Researcher: The target is shikimate kinase from Bacillaceae: MMIKEKSLREKSIVFIGFMGVGKTTIGRLVAQNLYRSFIDIDEQIEKKFQMPVPDVFKLLGEPAFREKEKELVNKYANQSLKVISLGGGAFMQEEIRDVCLNNCTVFYLDMPWDSWKERIHLLMADRPVLQGRSLEDIEELFYSRQAAYASHHSKVTIGKDSPEEIADYITNSLKTAWKLYE

The starting binder is a nanobody, numbered sequentially: QVQLQESGGGLVQAGGSLRLSCTTSGFTSNLYTISWFRQAPGEEREFVGAIFVGIDLLDYADSVEGRFTISRDNAKNTFYLQMNSLKTEDTAVYYCARDLRRSKVTRPPEDFDVWGQGTQVTVSS

Computed backbone of the complex, before any changes:
């Protein structure tokens, strides 16, 4: 079983979940714990277009954003030993789900609506999908995306623990699954 | 205040089965590890198995894998250790313990911050 276990230890780790649940923060901390490179797909899109995500949507349109998103996920999800955070809408694309589930270990960071709702004021400025929507519309968006997130390998429900505590938990679970007990 | 309490210990013949319970109270985190340890007289505490609460990952010591099963009942805030095919060397005081989130290991007893009082399991030949 060594080849299968070594393959699992080398697979890149992908974080999915709704916007604002802490994918980038937690993913970066896990990458630090594992001595891996950290890739934020939205950041890579911004580098490619040389503009912030809201401007990509405004000036180039959502289809251009989604095509680049798919391209970059395909690039990085086929690499080993990365920690990758995806934007909240990425898993709506079937090709992205397929490449991540087949080649990576996918963690879904799940936050209940009531917990997420308390954070909404911190999230509005940088997320075009949220801007100009009523709370009811945002709730519909939240639940409409949950079906896609059901396709994952591990689910971590975000409660009141700090990002550092969550990252340590995830790191320890990975090491346990990889049989790295010291 | 966080508390763990074991129950279900007793005397059982070799080859028999026994189920231990670990009842929890006062927990505020939804991400933690519950582990079972055991201690025979004159020995150090030995890791038996663990569950990562949240993702439900299970980890067992080689000596019990295939014979022992950890499960939980969320409605009762209780974790179970089902022990089958018991051997005389399984005789020990069994403890449950909690680790909130240690990044390095899940098995050394010094990494666990909350412990139950223990329950005696005696396996006779």
């Amino acid at each position: 079983m060594m080849i299968k276990e070594k393959s699992l230890r080398e697979k890149s780790i992908v974080f999915i979940g709704f916007m604002g649940v802490g994918k980038t923060t937690i993913g970066r901390l896990v990458a630090q714990n594992l001595y891996r490179s950290f890739i934020d797909i939205d950041e890579q899109i911004e580098k490619k277009f040389q503009m912030p995500v809201p401007d990509v949507f405004k000036l180039l349109g959502e289809p251009a954003f989604r095509e680049k998103e798919k391209e970059l996920v395909n690039k990085y999800a086929n690499q080993s030993l990365k920690v990758i955070s995806l934007g909240g809408g990425a898993f709506m694309q079937e090709e992205i789900r397929d490449v991540c589930l087949n080649n990576c270990t996918v963690f879904y960071l799940d936050m209940p609506w009531d917990s997420w709702k308390e954070r909404i004021h911190l999230l509005m400025a940088d997320r075009p999908v949220l801007q100009g929507r009523s709370l009811e519309d945002i709730e519909e968006l939240f639940y409409s995306r949950q079906a896609a997130y059901a396709s994952h390998h591990s689910k971590v429900t975000i409660g009141k623990d700090s990002p550092e505590e969550i990252a340590d938990y995830i790191t320890n679970s990975l090491k346990t699954a990889w049989k790295l007990y010291e | 205040q966080v508390q763990l309490q074991e129950s279900g210990g007793g005397l059982v013949q070799a080859g028999g089965s026994l189920r231990l319970s670990c009842t929890t109270s006062g927990f505020t985190s939804n991400l933690y590890t519950i582990s079972w340890f055991r201690q025979a007289p004159g020995e150090e505490r030995e890791f038996v198995g663990a569950i990562f609460v949240g993702i439900d990952l299970l980890d067992y010591a080689d000596s019990v894998e295939g014979r022992f099963t950890i499960s939980r009942d969320n409605a009762k805030n209780t974790f179970y250790l089902q022990m089958n095919s018991l051997k005389t060397e399984d005789t020990a005081v069994y403890y449950c313990a909690r680790d909130l989130r240690r990044s390095k290991v899940t098995r050394p007893p010094e990494d666990f911050d909350v412990w139950g009082q223990g329950t005696q399991v005696t396996v006779s030949s």

Modeller: All structures and binding effects here are computed estimates, unconfirmed by experiment.

Researcher: What would you expect Val53→Tyr and Val105→Pro in the binder to do to binding?

Modeller: Probably strengthen it, so this candidate becomes the working design. In CDR3, valine only grazes target Asn172 and Tyr181, whereas proline's ring rests against target Lys175 and Tyr181. Position 53 in CDR2 keeps its backbone hydrogen bond to target Tyr169. Proline's packing may explain the gain, though neither mutation is isolated.

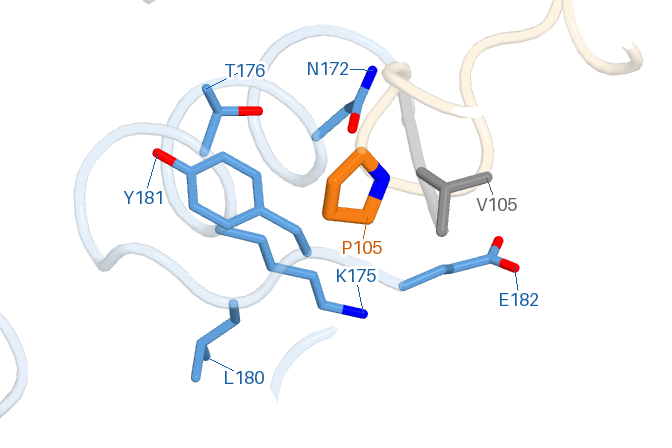
Val105→Pro, with the old side chain gray, the new orange, and target residues including Lys175 and Tyr181 blue. The close-ups each come from a single predicted structure, whose polar contacts are dashed; the text follows the consensus of the predictions, so the two can differ.

Researcher: How do Leu31→His and Arg102→Pro affect the bound state?

Modeller: It is predicted to be greatly destabilised, with no reliable pose. Leu31 in CDR1 nestles against target Asp161, Ile166 and Tyr169, while Arg102 in CDR3 forms salt bridges with target Asp161 and Glu165. Histidine is more polar and proline is uncharged, so either could contribute.

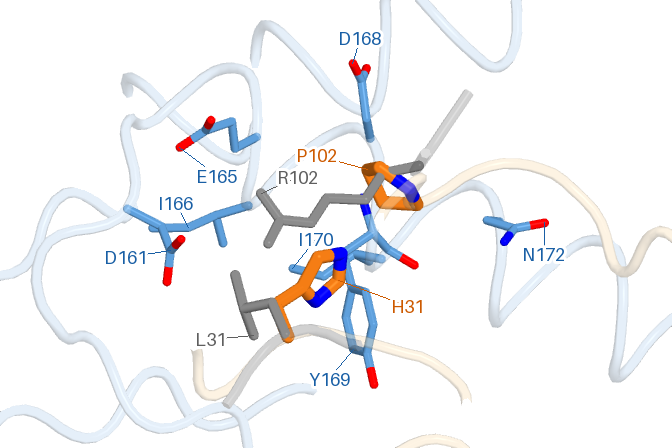
Leu31→His and Arg102→Pro overlaid on the earlier pose, near target Asp161, Glu165 and Ile166.

Researcher: Do Tyr53→Ile and Asp111→Gln raise, lower or preserve binding?

Modeller: They lower predicted binding sharply, leaving the pose uncertain. Tyr53 bonds to target Tyr169 through its backbone, and Asp111 in CDR3 has no lasting target contact, so the contacts don't explain this.

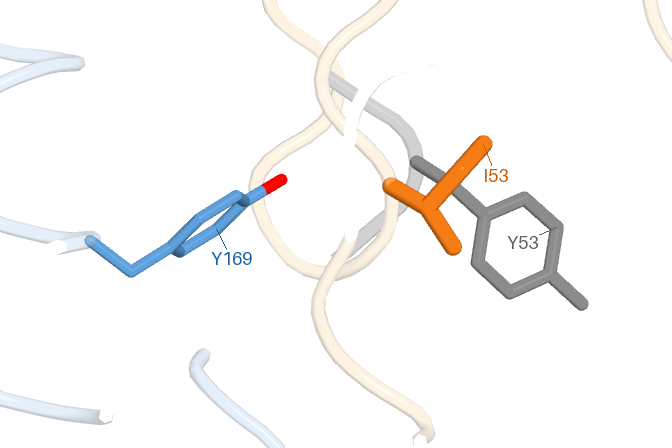
Tyr53→Ile beside target Tyr169.

Researcher: Suppose Leu31→Tyr and Arg107→Tyr are introduced. What happens?

Modeller: Binding is expected to weaken greatly, and no dependable pose emerges. Arg107 in CDR3 lies against target Tyr181 and hydrogen-bonds to it. Rigid rings may reproduce neither arginine's reach nor leucine's fit.

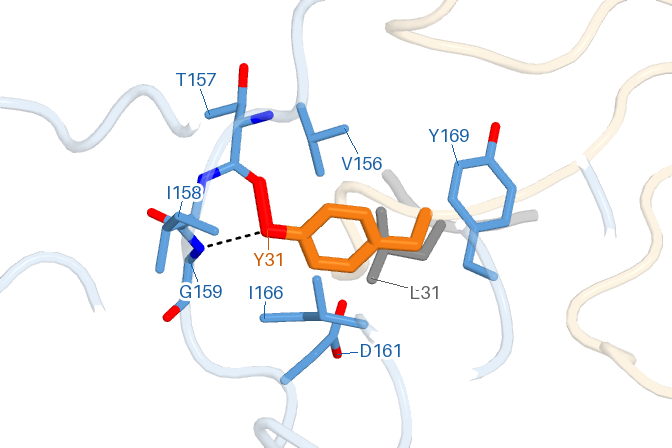
Leu31→Tyr near target Asp161, Ile166 and Tyr169.

Researcher: Is binding lower or higher after Ser29→Leu, Phe52→Gln and Asp111→Asn?

Modeller: Far lower in the prediction, with the placement unresolved. Leucine lacks the hydroxyl that Ser29 in CDR1 offers target Asp161. Glutamine replaces a CDR2 ring covering target Tyr169, Asn172, Ser173 and Thr176, possibly sacrificing packing along that helix.

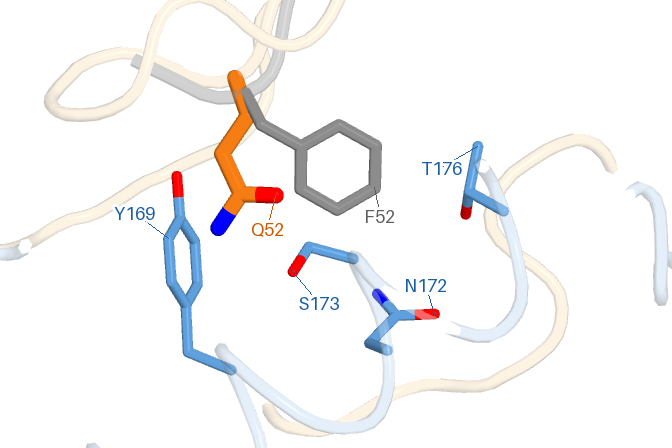
Phe52→Gln overlaid on the earlier pose, near target Tyr169, Asn172, Ser173 and Thr176.

Researcher: What do you expect from Ser29→Ala, Asp59→Arg and Asp111→Thr?

Modeller: Much weaker predicted binding, without a trustworthy pose. Asp59 in CDR2 touches target Thr176 and hydrogen-bonds to target Tyr181. A longer, oppositely charged residue may not suit that spot, and Ser29's hydroxyl also disappears.

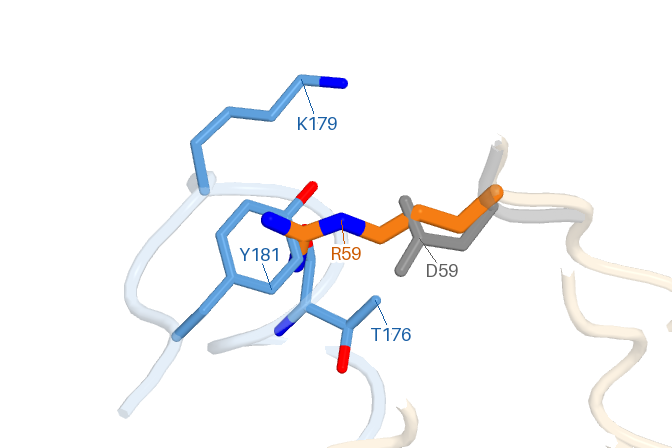
Asp59→Arg overlaid on the earlier pose, near target Thr176, Lys179 and Tyr181.

Researcher: How would you characterise the bound state with Asp59→Phe and Arg102→Met?

Modeller: Strongly destabilised in the model, with no settled placement. Phenylalanine cannot replace aspartate's hydrogen bond, nor methionine arginine's salt bridges, suggesting that hydrophobic bulk is a poor substitute at one or both sites.

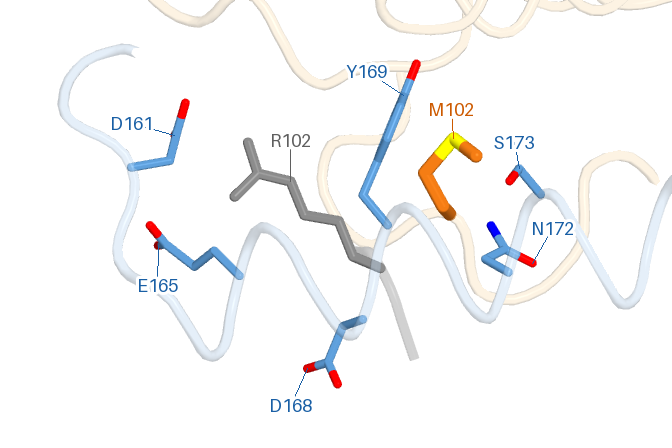
Arg102→Met overlaid on the earlier pose, near target Asp161 and Glu165.

Researcher: Do Leu31→Phe and Lys104→Thr raise, lower or preserve binding?

Modeller: They lower computed binding steeply, and the pose is unreliable. Phenylalanine may crowd leucine's place beside target Ile166. Lys104 in CDR3 has a backbone hydrogen bond with target Asn172, which branched threonine could disturb.

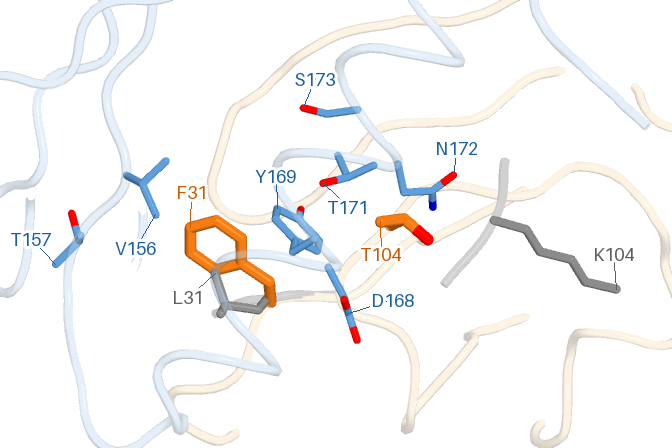
Leu31→Phe and Lys104→Thr overlaid on the earlier pose, near target Tyr169 and Asn172.

Researcher: Suppose the candidate carries Asn30→Met and Leu31→Ile?

Modeller: Predicted binding weakens greatly, with no clear pose. Asn30 in CDR1 only brushes target Tyr169. Isoleucine is hydrophobic like leucine but branches nearer the backbone, so shape may matter, although methionine could also be responsible.

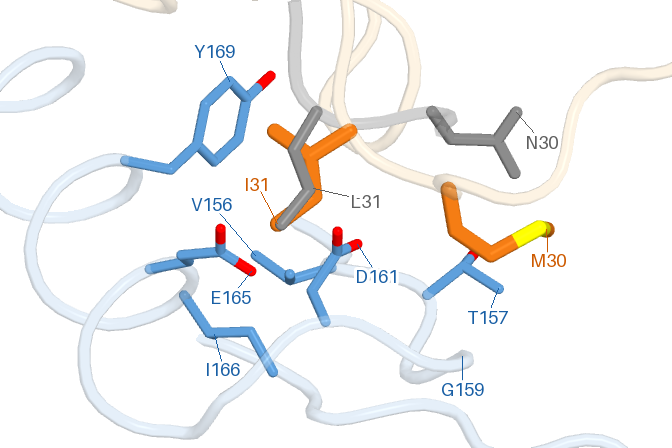
Asn30→Met and Leu31→Ile near target Thr157, Ile166 and Tyr169.

Researcher: Is binding lower or higher after Thr33→Val, Ser103→Arg and Pro108→Gly?

Modeller: Higher, as modelled, and all three enter the working design. Position 103 in CDR3 trades a glancing contact with target Asp168 for one with Asn172. Binder positions 33 and 108 lose faint contacts with target Tyr169 and Glu182, respectively. These small shifts don't explain the gain.

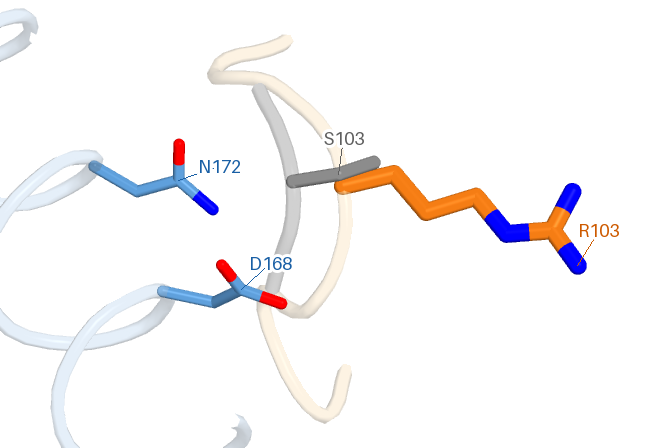
Ser103→Arg near target Asp168 and Asn172.

Researcher: What would you expect Tyr53→Asp and Ile55→Leu to do?

Modeller: Weaken predicted binding severely, leaving no convincing pose. Both CDR2 positions meet target Tyr169, Tyr53 through a backbone bond and Ile55 through packing. Added charge or altered branching might unsettle the loop.

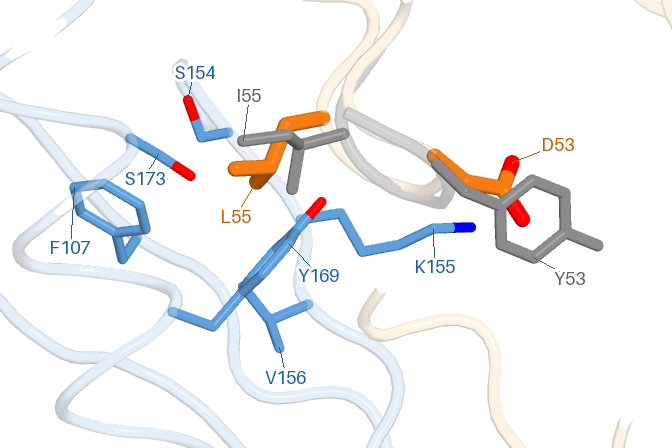
Tyr53→Asp and Ile55→Leu near target Phe107, Lys155 and Tyr169.

Researcher: What is the impact of Leu31→Tyr and Arg101→Ala on the bound state?

Modeller: It is predicted to be destabilised, so neither is kept. Tyr31 retains leucine's partners, adds target Val156 and Thr157, and hydrogen-bonds to the target backbone at Thr157 and Ile158. In CDR3, where Arg101 has no steady contact, alanine touches target Tyr169 and gains a backbone bond with Asn172. The loss is unexplained: extra contacts need not mean a better design.

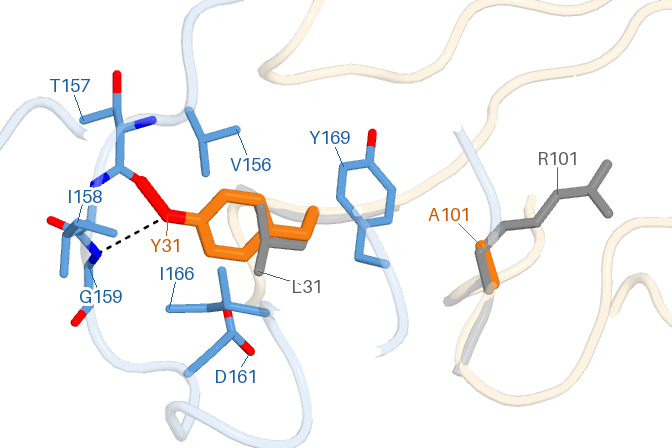
Leu31→Tyr and Arg101→Ala near target Thr157, Ile158 and Tyr169.

Researcher: Do Ser29→Gly and Arg107→Val raise, lower or preserve binding?

Modeller: They lower modelled binding greatly, and the placement becomes doubtful. Neither replacement has a side chain able to hydrogen-bond, so losing the links to target Asp161 and Tyr181 is a plausible cause.

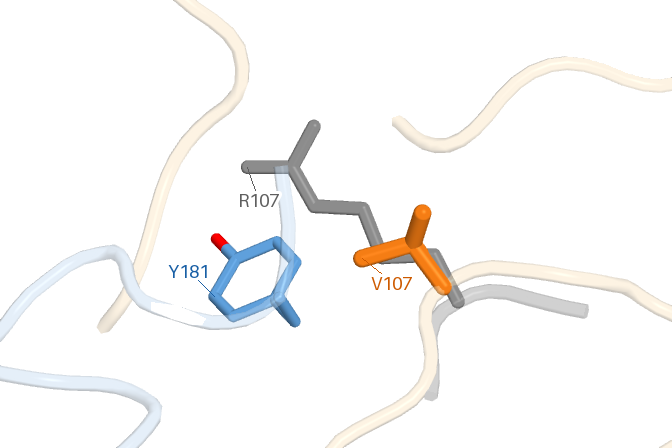
Arg107→Val beside target Tyr181.

Researcher: Suppose Leu31→Tyr comes with Arg102→Pro?

Modeller: Binding is expected to fall steeply, with no secure pose. Proline removes the salt bridges to target Asp161 and Glu165 and constrains the backbone, while tyrosine may fit less well than leucine.

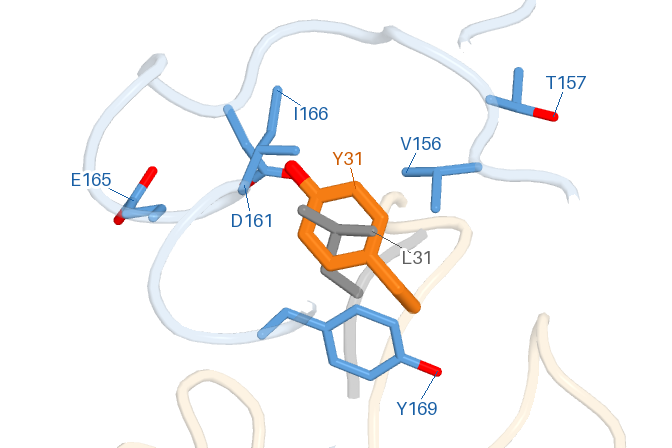
Leu31→Tyr near target Asp161, Glu165, Ile166 and Tyr169.

Researcher: Is binding lower or higher after Tyr53→Val and Leu58→Pro?

Modeller: Predicted binding is higher, and both join the working design. The restored Val53 keeps the backbone bond to target Tyr169, and position 58 has no steady contact before or after. Their neighbours change: binder Gly54 gains a backbone-to-backbone bond with target Lys155, binder Ile55 reaches target Phe107 and Ser173, and binder Leu57 leaves target Ser173 and Thr176. Proline may reshape CDR2, but its effect isn't isolated.

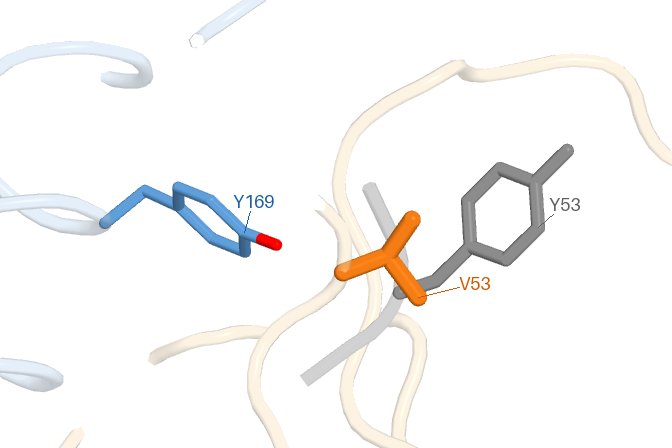
Tyr53→Val beside target Tyr169.

Researcher: What would you expect from Leu31→Tyr and Arg102→Pro on this working design?

Modeller: Much weaker predicted binding, again without a reliable pose. Here Arg102 pairs with target Asp161, lies against Tyr169 and has a backbone bond with Asn172. The altered CDR2 apparently cannot compensate for replacing both Arg102 and Leu31.

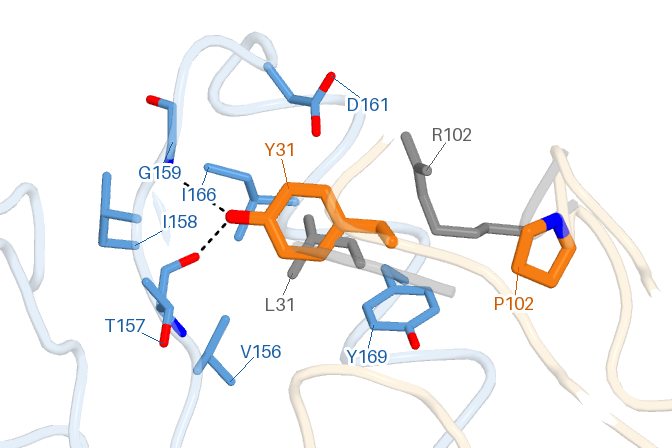
Leu31→Tyr and Arg102→Pro near target Asp161, Ile166 and Tyr169.

Researcher: Which design is best overall?

Modeller: The one carrying Thr33→Val, Leu58→Pro, Ser103→Arg, Val105→Pro and Pro108→Gly, predicted to be far better than the start, with a confidently modelled interface: QVQLQESGGGLVQAGGSLRLSCTTSGFTSNLYVISWFRQAPGEEREFVGAIFVGIDLPDYADSVEGRFTISRDNAKNTFYLQMNSLKTEDTAVYYCARDLRRRKPTRGPEDFDVWGQGTQVTVSS

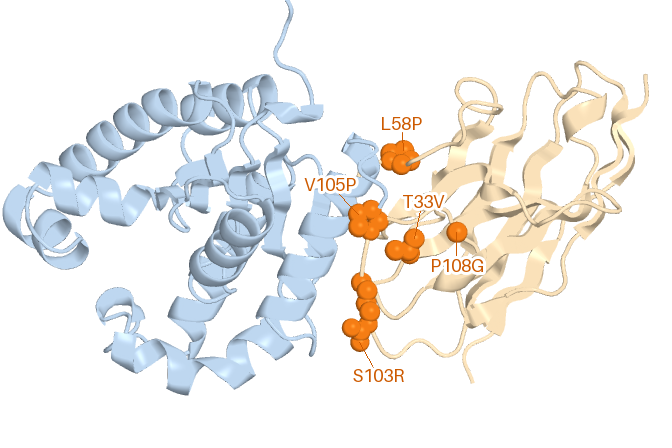
The final complex, with the target pale blue, the binder pale orange and side chains differing from the start as orange spheres.

Researcher: What does this target want from a binder?

Modeller: The predictions favour hydrophobic packing along the target helix around Tyr169, supplied by binder Leu31, Phe52, Ile55 and Leu57, with Pro105 against target Lys175 and Tyr181. Polar contacts flank this patch: binder Ser29's hydroxyl and Arg102's positive charge meet target Asp161, binder Asp59 pairs with target Lys179, and both Asp59 and Arg107 of the binder hydrogen-bond to target Tyr181.

They argue against removing those polar groups or Phe52's ring, and against aromatic residues or isoleucine at binder position 31. Every candidate combines mutations, so these individual preferences remain inferences.